The surface covered by this nanobody was a mostly helical, arginine-rich patch on a bacterial XRE family transcriptional regulator. All structures and changes in binding described here were predicted by computation, and none was measured.

Target: MMDLIDIHLGRRLRRRRRILGLTQQQLAGACGVRFQQIQKYECAANRMSAARLWQLAEVLEVPVSYFYEGLGQDSNADKEPEPPEPYQGKETKDLIQAFYSLSERPRQRLLDLAKSLNETDSDVVGHAFP

Starting nanobody: EVQLVESGGGTVQPGGSLRLSCEVSGTINRNSWIGWDRQAPGKQRELVATIDGGGIKDYADSVKGRFAISRDKDKNTVYLEMNNLKPEDTAVYYCDVEISSEGGGPYSQSWGQGTQVTVSS

Here is the predicted structure of the unmutated complex.
């Protein structure tokens, strides 16, 4: 039984390989594996180890994060995945932008403050105290 | 049973621009992607641009910076903007969809009939 994460990684692998114009044999040769191994990775019949994924990312000239892009997004509708408006609204974007505008030490203090405010209630979601 | 209809091909001078359209009928899951392949006479088909359900785009080095892929989810249409066209871009361009089975395994591909792009002076 194939894991949904493995399926996603395999599709990203195949997509990148094809965009580079590489056959499965050519990619396998660059990685020191048999072509059947690449085939199985792409259809999720074999799992890619972390070390293998790193090697593949290097050969395919992408960061390892490339293989995880889009993971967890819902595609059951005719629209791009989007969380509920309160979690992805202007407020959330402004918070994220402001947070990463700070240097590391102020960022940590802001995070600590947010956590301490939440300790007086059990609500931690974007609607604050639902 | 995805159906693909390409349009927008034609003849242009070097340096010119064209916009290809691919109308997609049917449902495509988030692990699927839509792309454009091209095949020049006597050459292998090559994938030049892709866009997935999350809007993530990839380009072949031969077209990077000149071609732009985009998707209009309301019209279920994928576009390929081709700028600064060169004679080597002459080919039949095909819209290409790869759909993953929900449980993994072999991929299902669908291709359109193709649209001719000719770049010549």

Numbering runs sequentially along each chain, with no antibody scheme. In the starting model, the binder's Asp52 and Asp58 formed salt bridges with target Arg15, while its Asp37, Asp96 and Glu98 paired with target Arg18. Binder Trp33 and Tyr107 lay against the arginines. This nanobody was the first lead, and each design was made from the current lead, meaning the best so far.

## Design 1

Thr50→Trp + Gly53→Trp + Ser100→Lys was predicted to bind more weakly. Thr50 in CDR2 had hydrogen-bonded to target Arg15, while the other two positions contributed little contact. No reliable pose emerged, so crowding by the tryptophans and repulsion between lysine and target Arg11 were only possibilities.

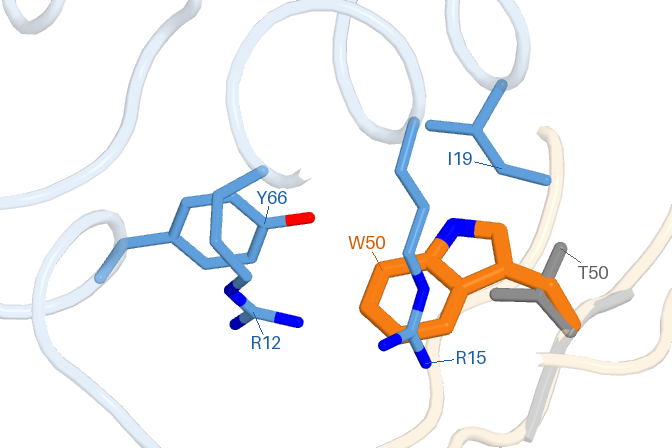
Thr50→Trp overlaid on the earlier pose near target Arg12, Arg15, Ile19 and Tyr66, with the old side chain gray, the new one orange and target residues blue. Throughout, dashed lines are the polar contacts of just the one model drawn; some don't hold up in repeat predictions, and the text doesn't count them.

## Design 2

With Asn31→Gln + Thr50→Trp, the modelled interaction got much weaker. Asn31 in CDR1 had held target Arg11 through packing and a backbone hydrogen bond. The variant could not be placed confidently. Suspicion again fell on the bulky Trp50, although it was not tested alone.

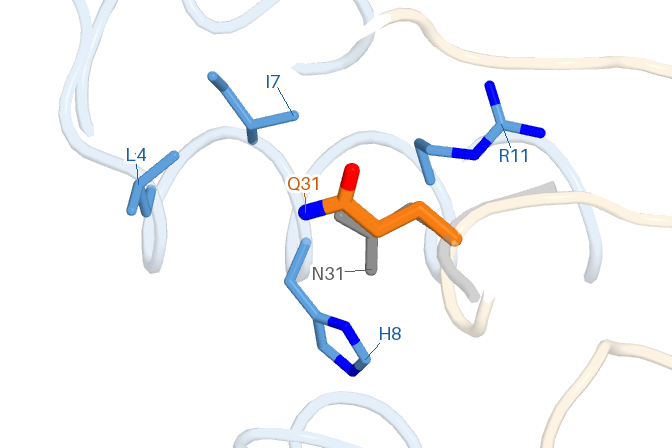
Asn31→Gln overlaid on the earlier pose near target Ile7, His8 and Arg11.

## Design 3

Asp58→Glu + Ser100→Tyr was predicted to bind more tightly and became the current lead. In CDR2, Glu58 kept the hydrogen bond to target Tyr66, moved its salt bridge from Arg15 to Arg16 and reached Ile19. In CDR3, Ser100 had only grazed target Arg11, whereas tyrosine rested against both Ile7 and Arg11.

The longer acid and broad ring together apparently outweighed losses elsewhere, including binder Gly105's backbone hydrogen bond with target Cys43.

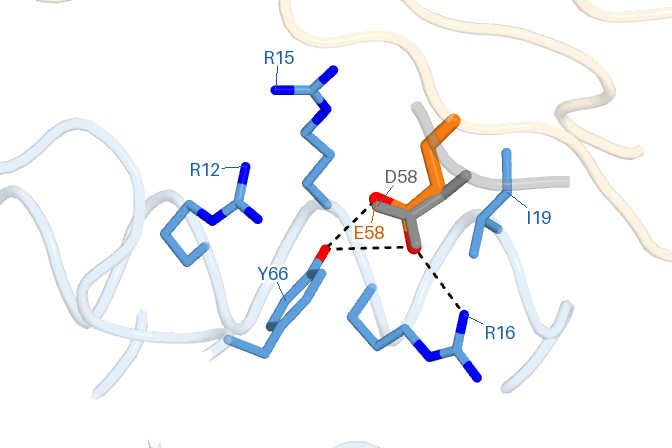
Asp58→Glu among target Arg12, Arg15, Arg16, Ile19 and Tyr66.

## Design 4

Gly53→Tyr + Lys57→His + Glu58→Tyr made the modelled interaction far weaker. Of these CDR2 residues, only Glu58 had substantial contacts, and tyrosine could not replace its charge opposite target Arg16. That was a plausible cause, but there was no dependable structure to check.

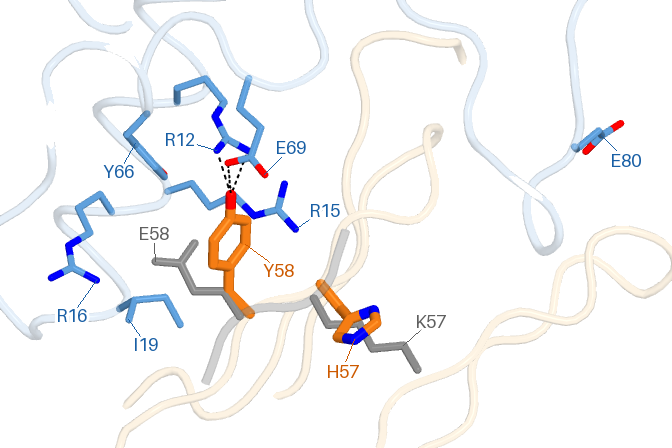
Glu58→Tyr + Lys57→His near target Arg15, Arg16, Tyr66 and Glu69.

## Design 5

Gly103→Tyr + Tyr107→Ile left predicted binding about the same, and the lead stood. Binder Tyr107 had packed against target Arg11 and Arg14; in the shifted pose, isoleucine only brushed the target's Tyr100 and Phe129. Meanwhile, the new Tyr103 hydrogen-bonded to target Gln88 and leaned on Ile96, so one CDR3 mutation may have offset the other.

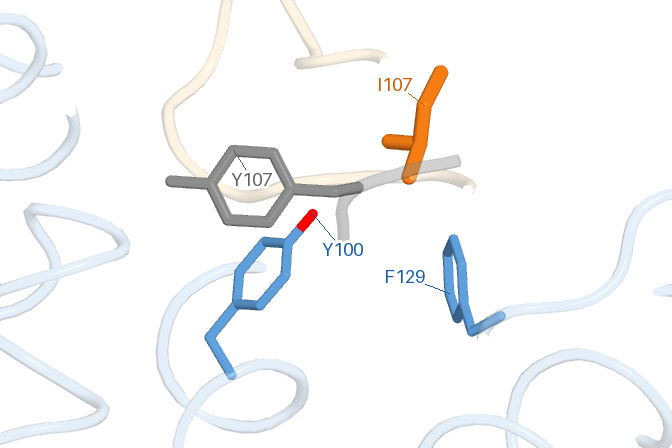
Tyr107→Ile near target Tyr100 and Phe129, with the old binder overlaid on the new pose.

## Design 6

The modelled interaction weakened with Gly54→Asp + Ile56→Asn. Asp54 gained a salt bridge to target Arg11, but position 56 lost its packing on target Glu69 and its backbone hydrogen bond to Arg15. An extra charge pair apparently could not pay for disturbing this stretch of CDR2.

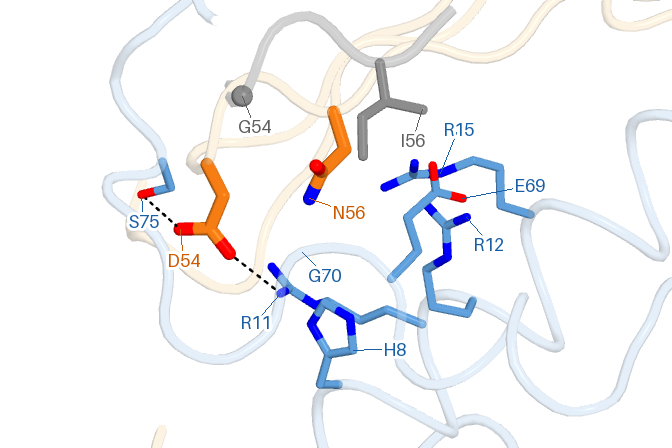
Ile56→Asn + Gly54→Asp beside target Arg11, Arg12, Arg15 and Glu69.

## Design 7

Trp33→Val + Glu98→Ala was predicted to bind much more weakly. Trp33 in CDR1 had spread across target Arg15 and Arg18, and Glu98 in CDR3 had formed salt bridges with target Arg14 and Arg18. The new pose was uncertain, but these small, neutral replacements offered neither an aromatic face nor a countercharge, which probably explained the drop.

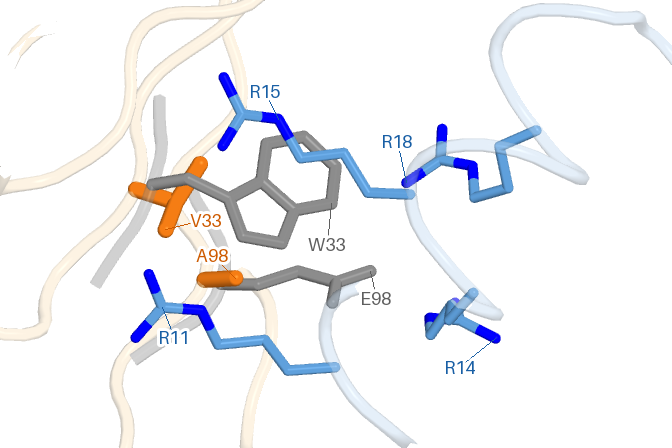
Trp33→Val + Glu98→Ala overlaid on the earlier pose beside target Arg11, Arg14, Arg15 and Arg18.

## Design 8

After Gly53→Glu + Glu58→Lys, the modelled interaction was far weaker, with no settled binding geometry. Lysine put a positive charge where Glu58 had paired with target Arg16, making repulsion likely. The acid introduced at the peripheral position 53 did not rescue the design.

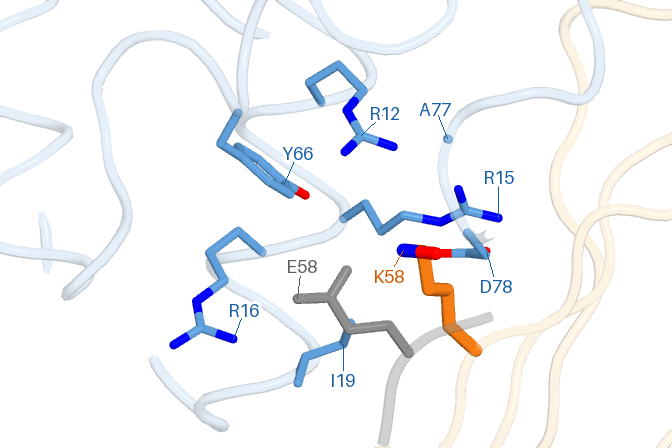
Glu58→Lys near target Arg12, Arg15, Arg16 and Tyr66.

## Design 9

Ile51→Leu + Tyr100→Pro made little difference to predicted binding and was not kept. Proline still touched target Arg11 but gave up Ile7, and Leu51 made no consistent contact. As the pose moved, binder Asp52 and Ile56 lost their bonds to target Arg15. The contacts did not explain why this cost so little.

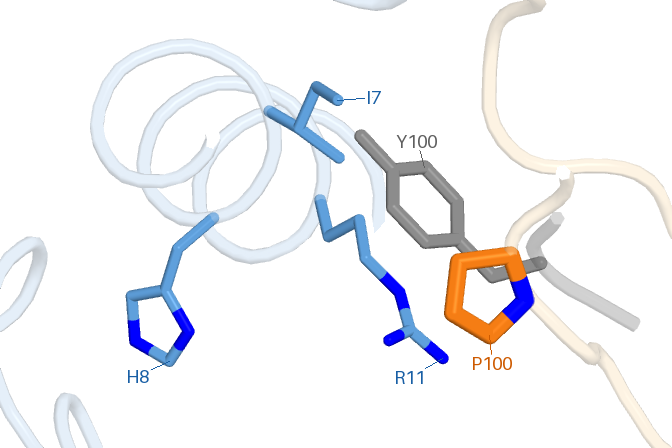
Tyr100→Pro beside target Ile7, His8 and Arg11.

## Design 10

Gly54→Arg + Glu98→Pro + Tyr107→Phe weakened the modelled interaction sharply. Proline removed the acid serving target Arg14 and Arg18, arginine added positive charge facing a basic surface, and phenylalanine deleted a hydroxyl. Without a trustworthy pose the blame could not be divided, though losing Glu98 echoed design 7.

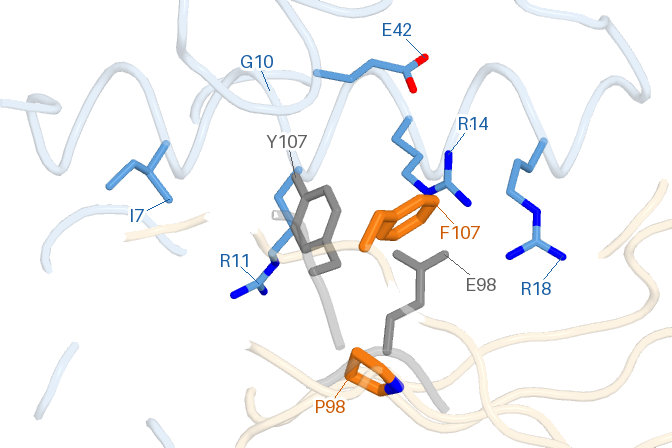
Tyr107→Phe + Glu98→Pro overlaid on the earlier pose near target Arg11, Arg14, Arg18 and Glu42.

## Design 11

Weaker binding was predicted for Gly53→Ala + Gln109→Leu. Ala53 gained a backbone hydrogen bond to target Asn76, while position 109 in CDR3 went from skimming target Arg14 and Arg18 to skimming only Arg18. These small changes offered no clear explanation.

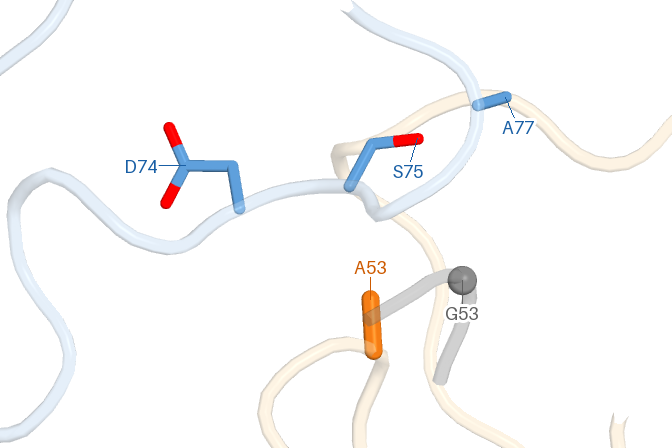
Gly53→Ala near target Asp74, Ser75 and Ala77.

## Design 12

Gly53→Val + Glu58→Tyr was predicted to bind far more weakly and gave no reliable complex. As in design 4, the acid facing target Arg16 was gone. Branched valine may also have strained a loop that relied on glycine's flexibility.

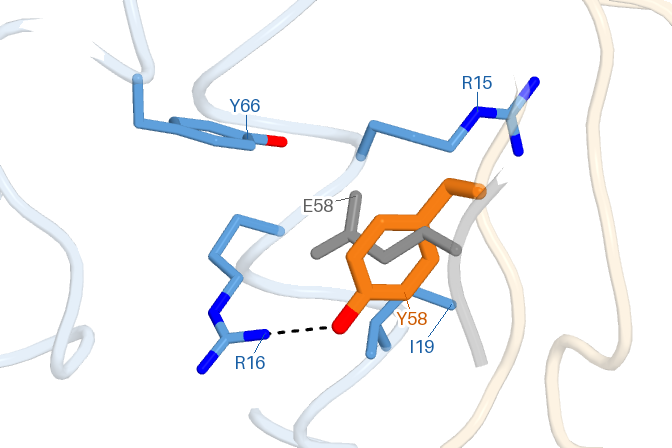
Glu58→Tyr beside target Arg15, Arg16, Ile19 and Tyr66.

## Design 13

With Arg30→Met + Thr50→Trp + Tyr100→Gln, the modelled interaction got much weaker. Arg30 had been marginal in the current lead, but the other mutations removed a hydroxyl bonded to target Arg15 and a ring covering target Ile7 and Arg11. The pose was unresolved, as in both earlier Trp50 designs, suggesting limited room there.

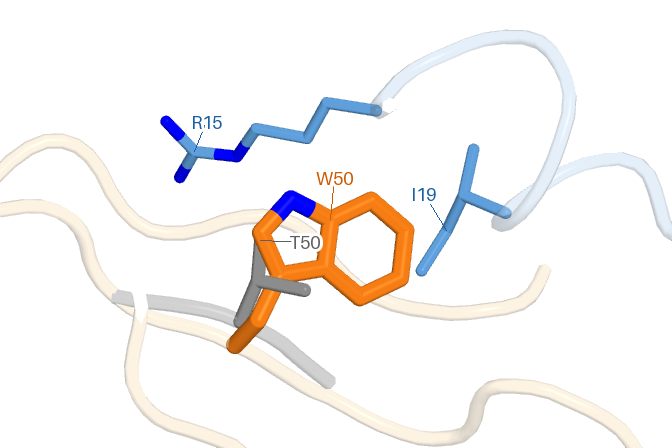
Thr50→Trp overlaid on the earlier pose near target Arg15 and Ile19.

## Design 14

Tyr59→Thr + Gly104→Thr was predicted to bind more weakly. Tyr59 had only brushed target Ile19, and Gly104 target Met2 and Ile7. However, the nanobody shifted, and its Thr50 and Asp52 lost their hold on target Arg15. One or both of the replaced residues may have helped position the loops.

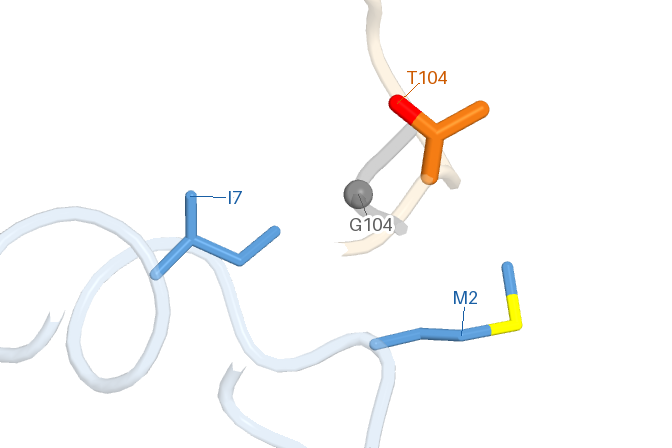
Gly104→Thr near target Met2 and Ile7.

## Design 15

With Asn31→Tyr + Asp96→Glu + Tyr100→Trp, the modelled interaction got much stronger, and this became the current lead. Trp100 covered target Ile7 and Arg11 with a larger ring system, and Glu96 kept the salt bridge to target Arg18 on a longer side chain. Tyr31 lost the backbone hydrogen bond to target Arg11, but neighbouring binder Ser32 gained a hydrogen bond to that arginine.

In the shifted pose, binder Glu58 traded target Arg16 for Arg12 and packed against Arg15, while binder Asp37 lost its salt bridge to target Arg18. Broader packing and better-placed acids may have driven the gain, but no single mutation could be credited.

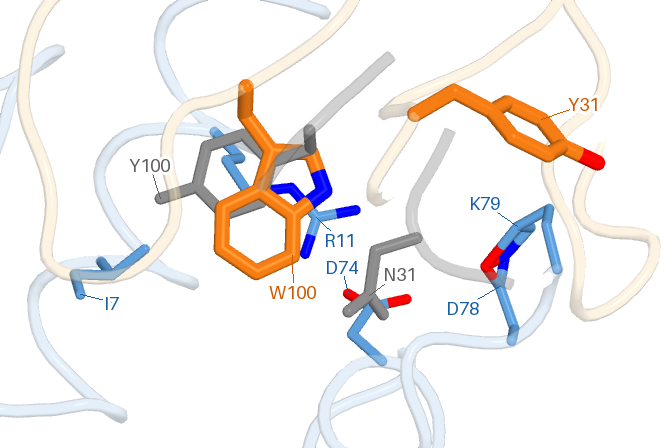
Tyr100→Trp + Asn31→Tyr near target Ile7, Arg11 and Asp78, with the old binder overlaid on the new pose.

## Design 16

Asn29→Lys + Gly105→Phe + Gln109→Trp was predicted to bind more weakly than the new lead. There, Gly105 had a backbone hydrogen bond with target Cys43; phenylalanine instead packed against the target's Cys43, Ile96 and Tyr100. Lys29 and Trp109 made only glancing contacts.

The pose moved, separating binder Ser32 from target Arg11, and binder Trp33 and Glu98 from target Arg18. New packing at the edge seemingly came at the expense of the centre.

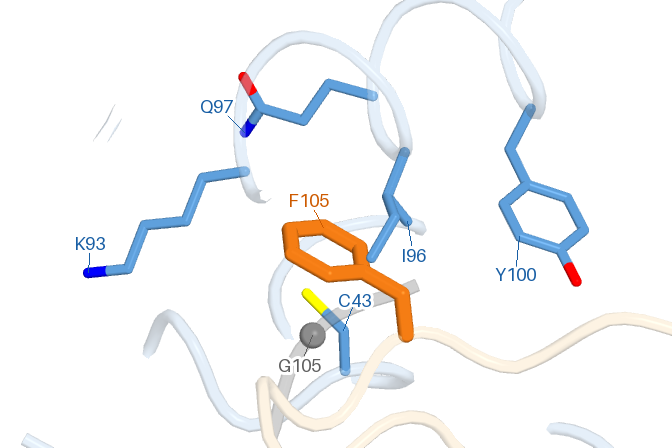
Gly105→Phe near target Cys43, Ile96 and Tyr100, with the old binder overlaid on the new pose.

## Design 17

Predicted binding was essentially unchanged by Ile28→Pro + Ser108→Asp, so the lead stayed. Neither position had a firm target contact before or after, which fitted the outcome. A pose shift broke binder Ser32's hydrogen bond to target Arg11 without evident penalty.

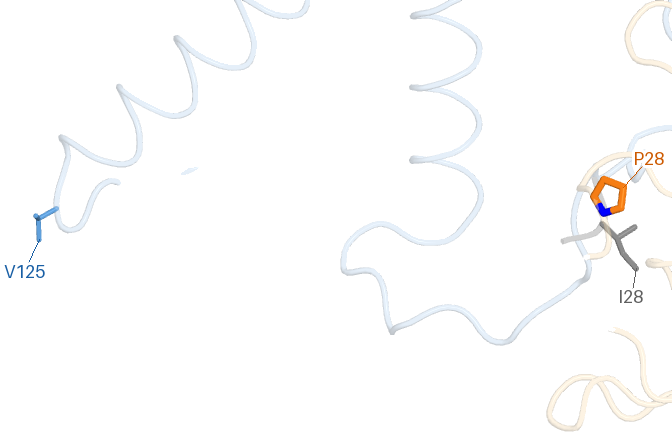
Ile28→Pro with target Val125.

## Design 18

Glu58→Tyr + Gly105→Leu + Pro106→Arg made the modelled interaction far weaker. Glu58 had been pairing with target Arg12 and Arg15 and hydrogen-bonding to Tyr66, while the two CDR3 residues sat by target Cys43. No convincing pose remained. Losing the acid was again a likely contributor, alongside a bulkier, more positive CDR3.

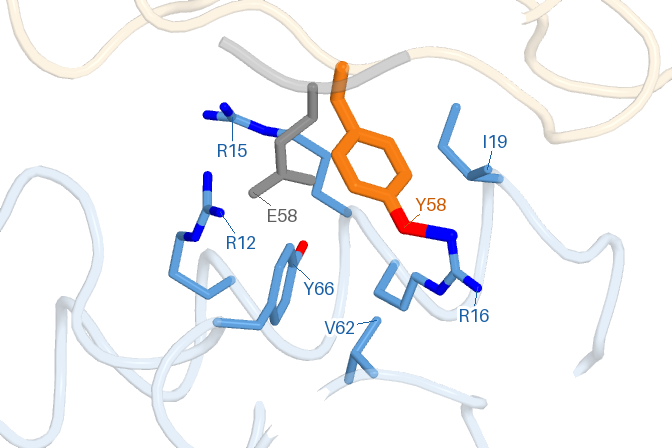
Glu58→Tyr among target Arg12, Arg15, Arg16 and Tyr66.

## The final design

Design 15 was the best overall, predicted to bind far more tightly than the start and with a confidently modelled interface. It carried Asn31→Tyr + Asp58→Glu + Asp96→Glu + Ser100→Trp.

Final nanobody: EVQLVESGGGTVQPGGSLRLSCEVSGTINRYSWIGWDRQAPGKQRELVATIDGGGIKEYADSVKGRFAISRDKDKNTVYLEMNNLKPEDTAVYYCEVEIWSEGGGPYSQSWGQGTQVTVSS

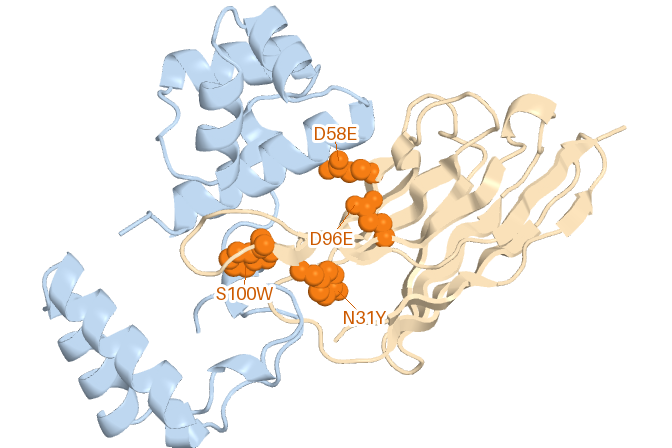
The whole final complex, with the target pale blue, the binder pale orange and side chains that differ from the start as orange spheres.

## What this target wanted

The predictions favored surrounding the target's arginines with acids and aromatic rings. Binder Asp52 and Glu58 served target Arg15, with Glu58 also reaching Arg12, while binder Glu96 and Glu98 served target Arg18, with Glu98 also reaching Arg14. Among the binder's rings, Trp33 covered target Arg15 and Arg18, Trp100 covered Ile7 and Arg11, and Tyr107 lay against Arg11, Arg14, Glu42 and Cys43. Both gains combined an aspartate-to-glutamate mutation with a larger, aromatic residue at binder position 100, although the rings at 100 and 107 were each replaced once without net loss.

Around that core, the models favored the binder's small, polar Thr50, hydrophobic Leu47 and Ile56, and glycines at 53, 54, 104 and 105. They argued most consistently against removing the acid at 58 or 98, putting tryptophan at 50, or replacing Gly53, and every design that introduced lysine or arginine also fared worse. Because mutations always came in groups, these were recurring patterns rather than isolated effects.